# Changing a minibinder against DNA primase, side chain by side chain

Our target is DNA primase from Roseobacteraceae.

Target sequence: MRYLIVTCLALLPGATLAANPDCEVMGGIVDKIVAERVEGTEMMAAMETVAADYTGDQERFVGTIPHLTDWVYNGLPEEHLTAEAGQAFATQCAAQ

Starting binder: MTLEEQLQAQQEKFNRYMAAFAAEAKPFRKLRRRVMKKAADGTATDKELEELAKKIDVFNLNFELALLLNKATVESIIAQQQ

Co-folded model of the target and the binder:
């Protein structure tokens, strides 16, 4: 019983951030957008600036950028505009 | 704004996101239907199957993100009701 509980926790895919690399990439996108907003960049300019980094194998994330930008600029409370925002997003994302 | 007003505004935003997904989904569903017919007939190429798989992946990624952001925003609005 005790060993099984510990083993099961180690094997649960939703229990660690390492199990969801898409969430980690999107957390990085959130961090870039937060940095733009803190600098006073207009939302559309921030979206374009961040999108330029997502080419090649990362192009599949380009469509996420308008959604994440809107959320950071219009949906995220100001007290959460910190350097930890991307990590907080990635944690919540992975828990789904 | 009141809790009700904030939730209503978020509902309207989410409805706009879903309308945009419906509009983007039209060419995707057309492509999927065509490729699946070819797969059933044995005439779909590996390239066509791979391109369809990539489009499904991108569509699911963006759709799941929209759901996540809506849930997170609603939870934040409710938590601020204290």
């Amino acid at each position: 019983m005790r060993y099984l509980i510990v083993t099961c926790l180690a094997l649960l895919p939703g229990a660690t951030l390492a199990a969801n690399p898409d969430c980690e990439v999107m957390g990085g996108i959130v961090d870039k957008i937060v940095a733009e907003r803190v600098e006073g960049t207009e939302m559309m300019a921030a979206m374009e600036t961040v999108a330029a980094d997502y080419t090649g194998d990362q192009e599949r994330f380009v469509g996420t950028i308008p959604h994440l930008t809107d959320w950071v600029y219009n949906g995220l409370p100001e007290e959460h505009l910190t350097a930890e925002a991307g990590q907080a997003f990635a944690t919540q994302c992975a828990a789904q | 704004m009141t809790l009700e007003e904030q939730l209503q505004a978020q509902q309207e935003k989410f409805n706009r996101y879903m309308a945009a997904f419906a509009a983007e989904a039209k060419p995707f569903r057309k492509l999927r239907r065509r490729v699946m017919k070819k797969a059933a007939d044995g005439t779909a190429t590996d390239k066509e199957l791979e391109e369809l798989a990539k489009k499904i992946d991108v569509f699911n990624l963006n759709f799941e993100l929209a759901l996540l952001l809506n849930k997170a925003t609603v939870e934040s609005i409710i938590a601020q009701q204290q």

Nothing here is measured at the bench: every structure and every effect on binding is a model's prediction.

## 1. p.Val58Gln

We begin on the binder's second helix, where Val58 rests against the target's Arg60. The binder with p.Val58Gln is predicted to underperform the incumbent, our best design so far, which for now remains the starting sequence.

Glutamine still reaches Arg60, but the binder sits differently. A compact, nonpolar side chain probably suits the arginine's hydrocarbon stem better than a flexible, polar one.

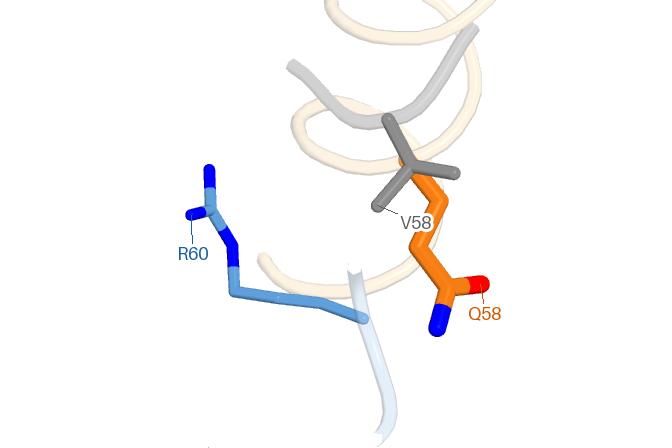
Here is p.Val58Gln beside target Arg60, with the old side chain gray, the new one orange and the target's residues blue. Here and below, any dashes link polar atoms that lie close in one sampled model; the text counts only contacts that most of the models share.

## 2. p.Phe21Thr/p.Asn62Tyr/p.Leu69Asn/p.Ala72Ser

Now four binder residues change together. Phe21 has no stable partner on the target, Asn62 hydrogen-bonds to the backbone of target Thr64, Leu69 nestles among target His67, Leu68, Trp71 and Phe89, and Ala72 grazes target Gln92. Scoring this combination suggests much poorer binding, so we set it aside.

The model cannot place this binder reliably. Putting polar asparagine among aromatic and nonpolar neighbours is a plausible cause, but we cannot single out any one change.

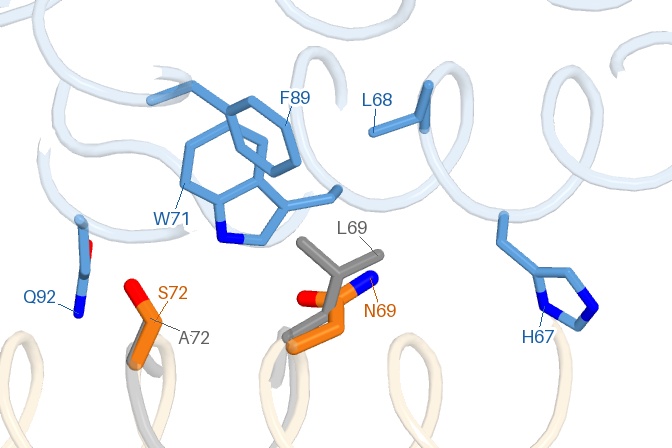
The p.Leu69Asn/p.Ala72Ser changes are laid onto the earlier pose, with target His67, Leu68, Trp71, Phe89 and Gln92.

## 3. p.Lys71Ser

The binder's Lys71 only brushes target Gln96. Computationally, the binder carrying p.Lys71Ser binds comparably to the incumbent, which we keep.

Serine makes no lasting contact, and the hydrogen bond from binder Thr73 to target Trp71 disappears. Apparently neither the lysine nor that bond contributes much.

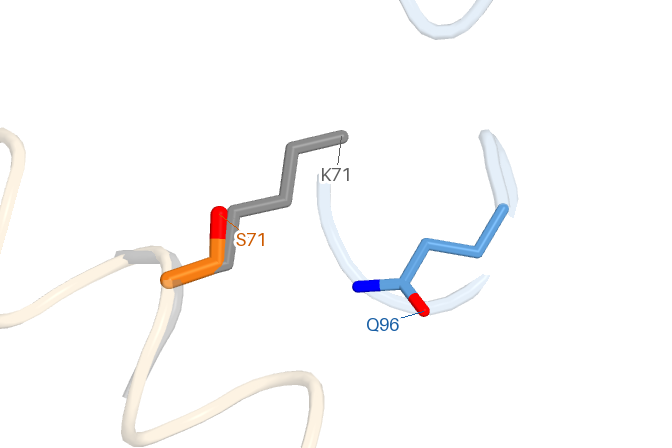
We see p.Lys71Ser with target Gln96.

## 4. p.Asp57Ser

The binder's Asp57 forms a salt bridge with target Arg60. Judged against the incumbent, the p.Asp57Ser variant's predicted hold on the target is far looser.

Serine still hydrogen-bonds to Arg60, but it is neutral. The likely lesson is that the pairing of opposite charges matters here, and a hydrogen bond alone is a poor substitute. Aspartate stays.

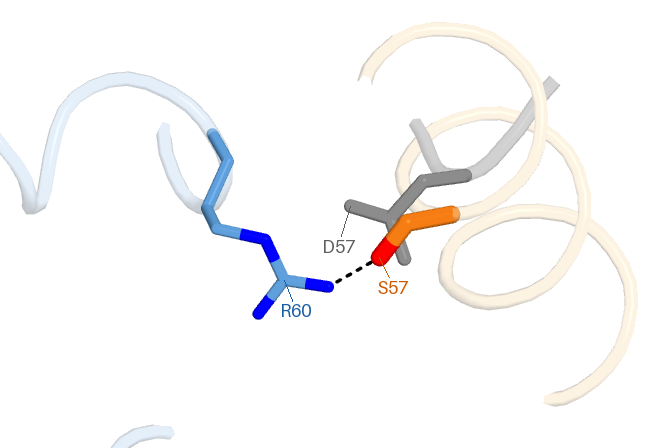
This view shows p.Asp57Ser and target Arg60.

## 5. p.Leu61Trp

One turn along the binder's helix, Leu61 sits among target Met26, Arg60, Phe61 and Thr64. Modelled engagement of the target by the p.Leu61Trp variant wanes sharply.

No trustworthy arrangement of the complex emerges. Tryptophan is also hydrophobic, but its rigid double ring is probably too large for a space that accommodates leucine, so we drop it.

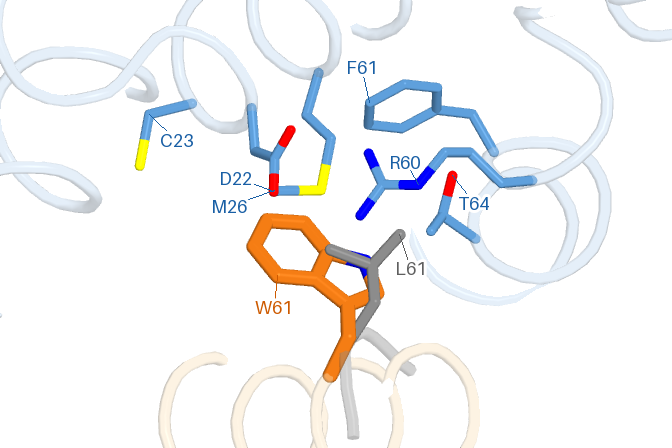
Laid onto the earlier pose, p.Leu61Trp appears with target Asp22, Cys23, Met26, Arg60, Phe61 and Thr64.

## 6. p.Lys47Glu/p.Leu61Thr/p.Leu68Phe/p.Ser76Ala

Here binder Leu61, in the pocket we just met, changes in company. Binder Lys47 has no regular target contact, the binder's own Leu68 lies against target Phe89, Cys93 and Gln96, and binder Ser76 skims target Pro77. The binder with all four changes is predicted to underperform the incumbent badly, and we keep none.

Again the placement is uncertain. Threonine may underfill its pocket, or phenylalanine may crowd its neighbours, but this variant cannot separate the effects.

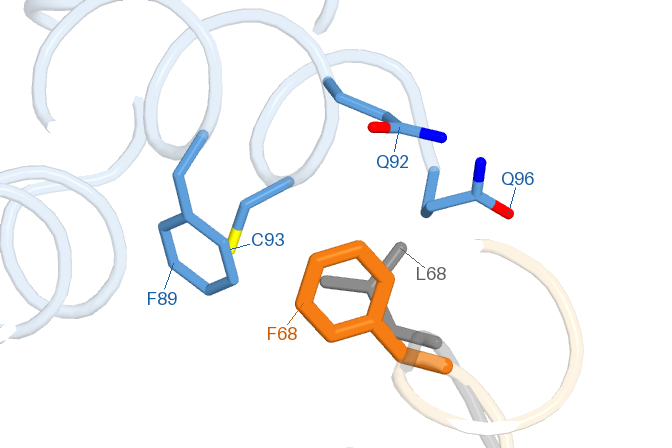
The p.Leu68Phe change is overlaid on the earlier pose, with target Phe89, Gln92, Cys93 and Gln96.

## 7. p.Leu69Met

We return to binder Leu69, surrounded by target His67, Leu68, Trp71 and Phe89, and change it alone. Scoring p.Leu69Met suggests far poorer binding, so leucine stays.

The model finds no dependable binding mode. Methionine is nonpolar and similar in size, yet unbranched and more flexible. This site seems to need leucine's shape, which would also fit the earlier result involving asparagine.

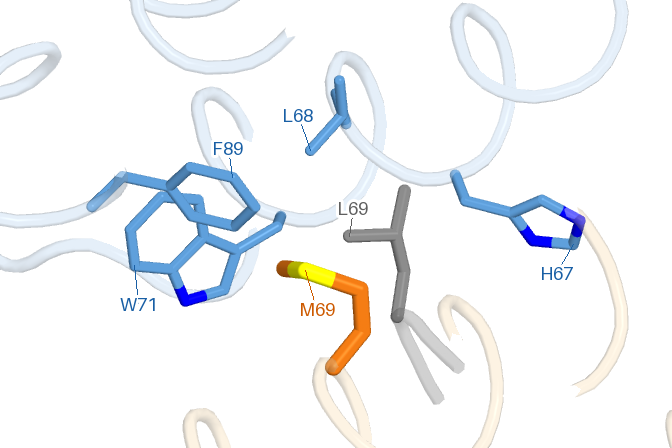
Here p.Leu69Met is drawn with target His67, Leu68, Trp71 and Phe89.

## 8. p.Phe63Tyr

The binder's Phe63 makes no sustained contact with the target, and tyrosine adds just a hydroxyl. Computationally, the binder carrying p.Phe63Tyr binds favorably compared with the incumbent, and takes its place.

Tyr63 has no stable target partner either. Elsewhere, though, binder Leu65 now meets target His67, and binder Leu68 meets target Gln92. The benefit may be indirect, through a subtle adjustment in how the helix presents those leucines.

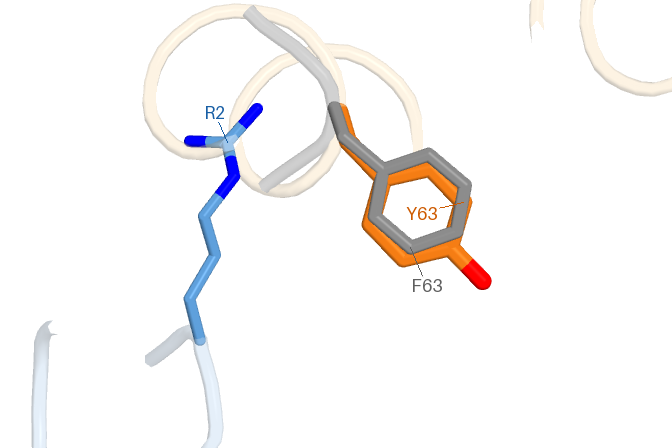
We see p.Phe63Tyr with target Arg2.

## 9. p.Phe28Leu

Over on the binder's first helix, Phe28 also lacks a consistent target contact. Judged against the incumbent, the p.Phe28Leu variant's predicted hold is firmer, so Leu28 goes forward alongside Tyr63.

Leucine gains no such contact itself, but the binder repositions and its Ala72 comes to rest on target Trp71. Perhaps the smaller side chain lets the helices settle more comfortably against the target.

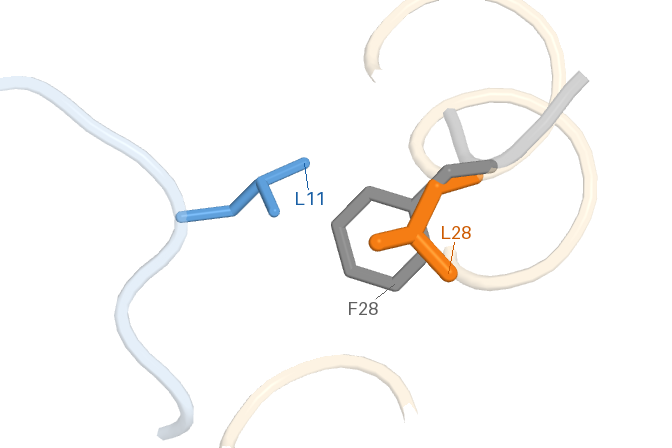
With the old binder laid onto the new pose, p.Phe28Leu appears with target Leu11.

## 10. p.Val58Asp

Binder Val58 still leans on target Arg60, and this change puts a negative charge beside that positive one. Predicted engagement of the target by the p.Val58Asp variant wanes, and valine stays.

Aspartate hardly reaches Arg60. Binder Asn60 and Asn62 pick up target Ala10 and His67 respectively, while binder Tyr17 loses target His67 and binder Leu61 loses target Arg60. Taken with the glutamine result, this suggests that position 58 serves best through nonpolar packing, even beside a charged residue.

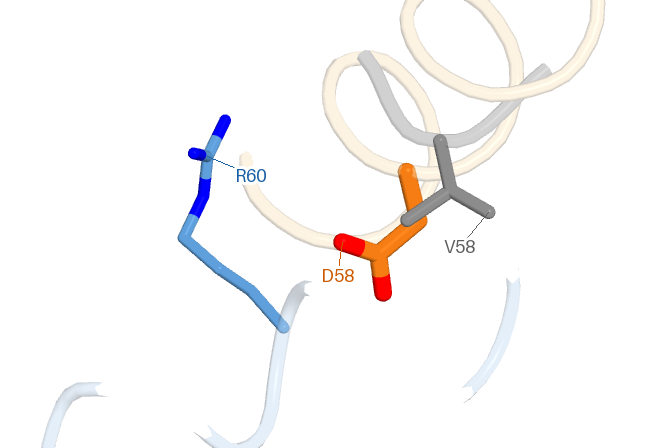
This view shows p.Val58Asp and target Arg60.

## 11. p.Ala72Leu

In the incumbent, binder Ala72 touches target Trp71. The binder with p.Ala72Leu is predicted to match the incumbent, so we retain alanine.

Leucine keeps Trp71 and extends to target Phe89 and Gln92. The added contact brings no clear gain, possibly because fitting in a larger, more mobile side chain has its own cost.

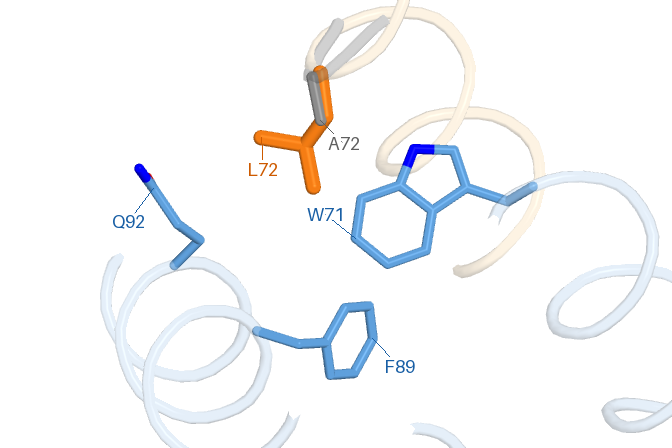
Here is p.Ala72Leu with target Trp71, Phe89 and Gln92.

## 12. p.Asn60Val

Binder Asn60 makes only glancing contact with target Leu11 and Leu12. Scoring p.Asn60Val suggests essentially unchanged binding, and the incumbent stands.

The binder moves, and valine finds no lasting partner on the target. Those light contacts are probably worth little.

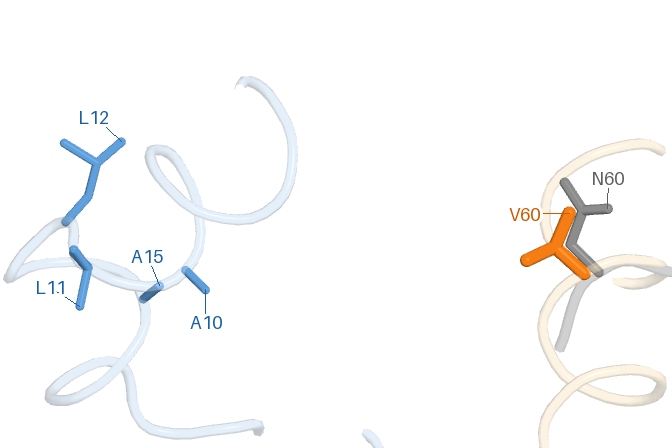
The p.Asn60Val change is shown with target Ala10, Leu11, Leu12 and Ala15.

## 13. p.Ile56Phe

Binder Ile56 lies against target Leu9. Computationally, the binder carrying p.Ile56Phe binds comparably to the incumbent, which again stays.

The new ring has no persistent target contact, the pose alters, and binder Ser76 parts from target Pro77. The contacts do not explain why these losses cost so little.

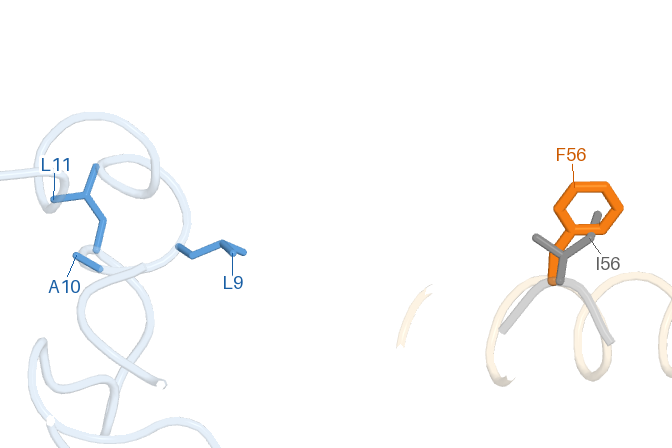
We see p.Ile56Phe with target Leu9, Ala10 and Leu11.

## 14. p.Leu49Ile

Binder Leu49 has no regular partner on the target. Judged against the incumbent, the p.Leu49Ile variant's modelled hold is neither firmer nor looser, so we keep leucine.

Isoleucine finds no partner either. Moving a branch within a side chain that does little at the interface presumably leaves the binding surface much as it is.

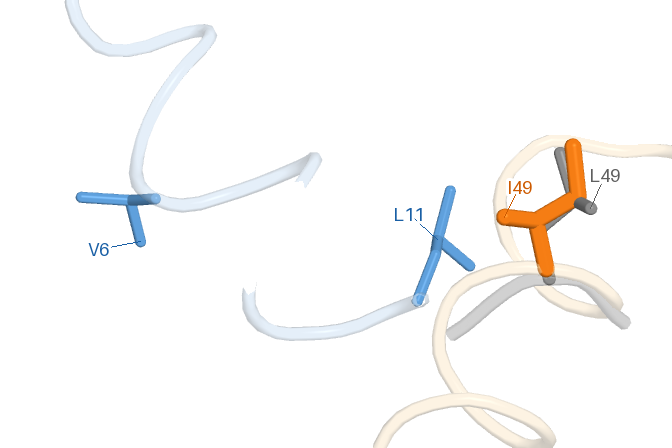
This view shows p.Leu49Ile with target Val6 and Leu11.

## 15. p.Tyr17Leu/p.Arg29Lys/p.Arg32Gln/p.Ala72Leu

On the binder's first helix, Tyr17 rests on target His67 and hydrogen-bonds to target Asp70, Arg29 has no stable target contact, and Arg32 lies against target Leu11. On the second, Ala72 touches target Trp71. Predicted engagement of the target by the combined variant intensifies, and it becomes the incumbent.

Binder Leu17 keeps target His67 but gives up the hydrogen bond, and binder Lys29 remains unengaged. Binder Gln32 hydrogen-bonds to the backbone of target Val6, and binder Leu72 spans target Trp71 and Gln92. The bond from binder Thr73 to target Trp71 is lost.

Since p.Ala72Leu alone is neutral on this same background, the gain probably requires something among the first-helix changes, perhaps acting together with it. We cannot say which.

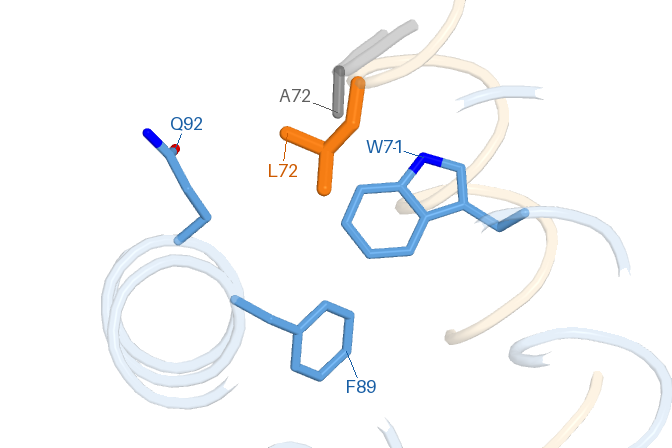
The p.Ala72Leu change in this variant appears with target Trp71, Phe89 and Gln92.

## 16. p.Leu49Tyr

In the new incumbent, binder Leu49 just grazes target Val6. The binder with p.Leu49Tyr is predicted to match the incumbent, so the change is not carried forward.

The binder repositions, and tyrosine makes no sustained target contact. As with isoleucine, this position seems too peripheral to matter much.

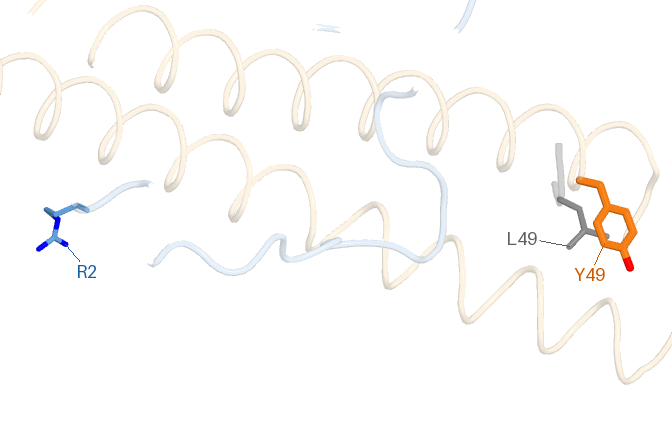
Here is p.Leu49Tyr with target Arg2.

## What this target wants from a binder

The best design overall is variant 15, predicted to bind far better than the start. It carries p.Tyr17Leu/p.Phe28Leu/p.Arg29Lys/p.Arg32Gln/p.Phe63Tyr/p.Ala72Leu.

Final binder: MTLEEQLQAQQEKFNRLMAAFAAEAKPLKKLQRRVMKKAADGTATDKELEELAKKIDVFNLNYELALLLNKLTVESIIAQQQ

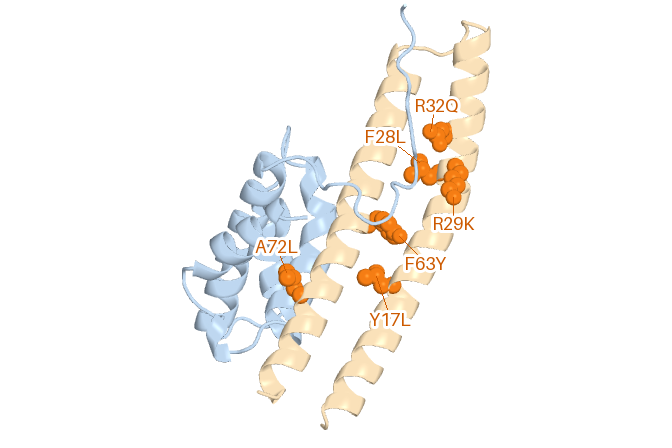
The whole final complex shows the target in pale blue, the binder in pale orange and the side chains that differ from the start as orange spheres.

Above all, the predictions favor a stripe of leucines along the binder's second helix, at 61, 65, 68 and 69, covering the target surface around Met26, Phe61, Leu68, Trp71 and Phe89. The evidence is clearest at binder positions 61 and 69, since 65 is never varied and 68 changes only in company.

Beside that stripe, they favor meeting target Arg60 with a negative charge at binder position 57 and a compact, nonpolar side chain at 58. The binder also retains a salt bridge from Lys13 to target Asp70 and a hydrogen bond from Asn62 to the backbone of target Thr64, though neither is tested alone.

Away from direct contact, the model prefers binder Tyr63 and Leu28, each apparently helping indirectly. Binder Leu17, Lys29, Gln32 and Leu72 earn their place only as a group, while positions 49, 56, 60 and 71 tolerate the changes tried.

Finally, the predictions counsel against removing the binder's charge at 57, making 58 polar, forcing a bulky ring into 61, or assuming that methionine can stand in for leucine at 69.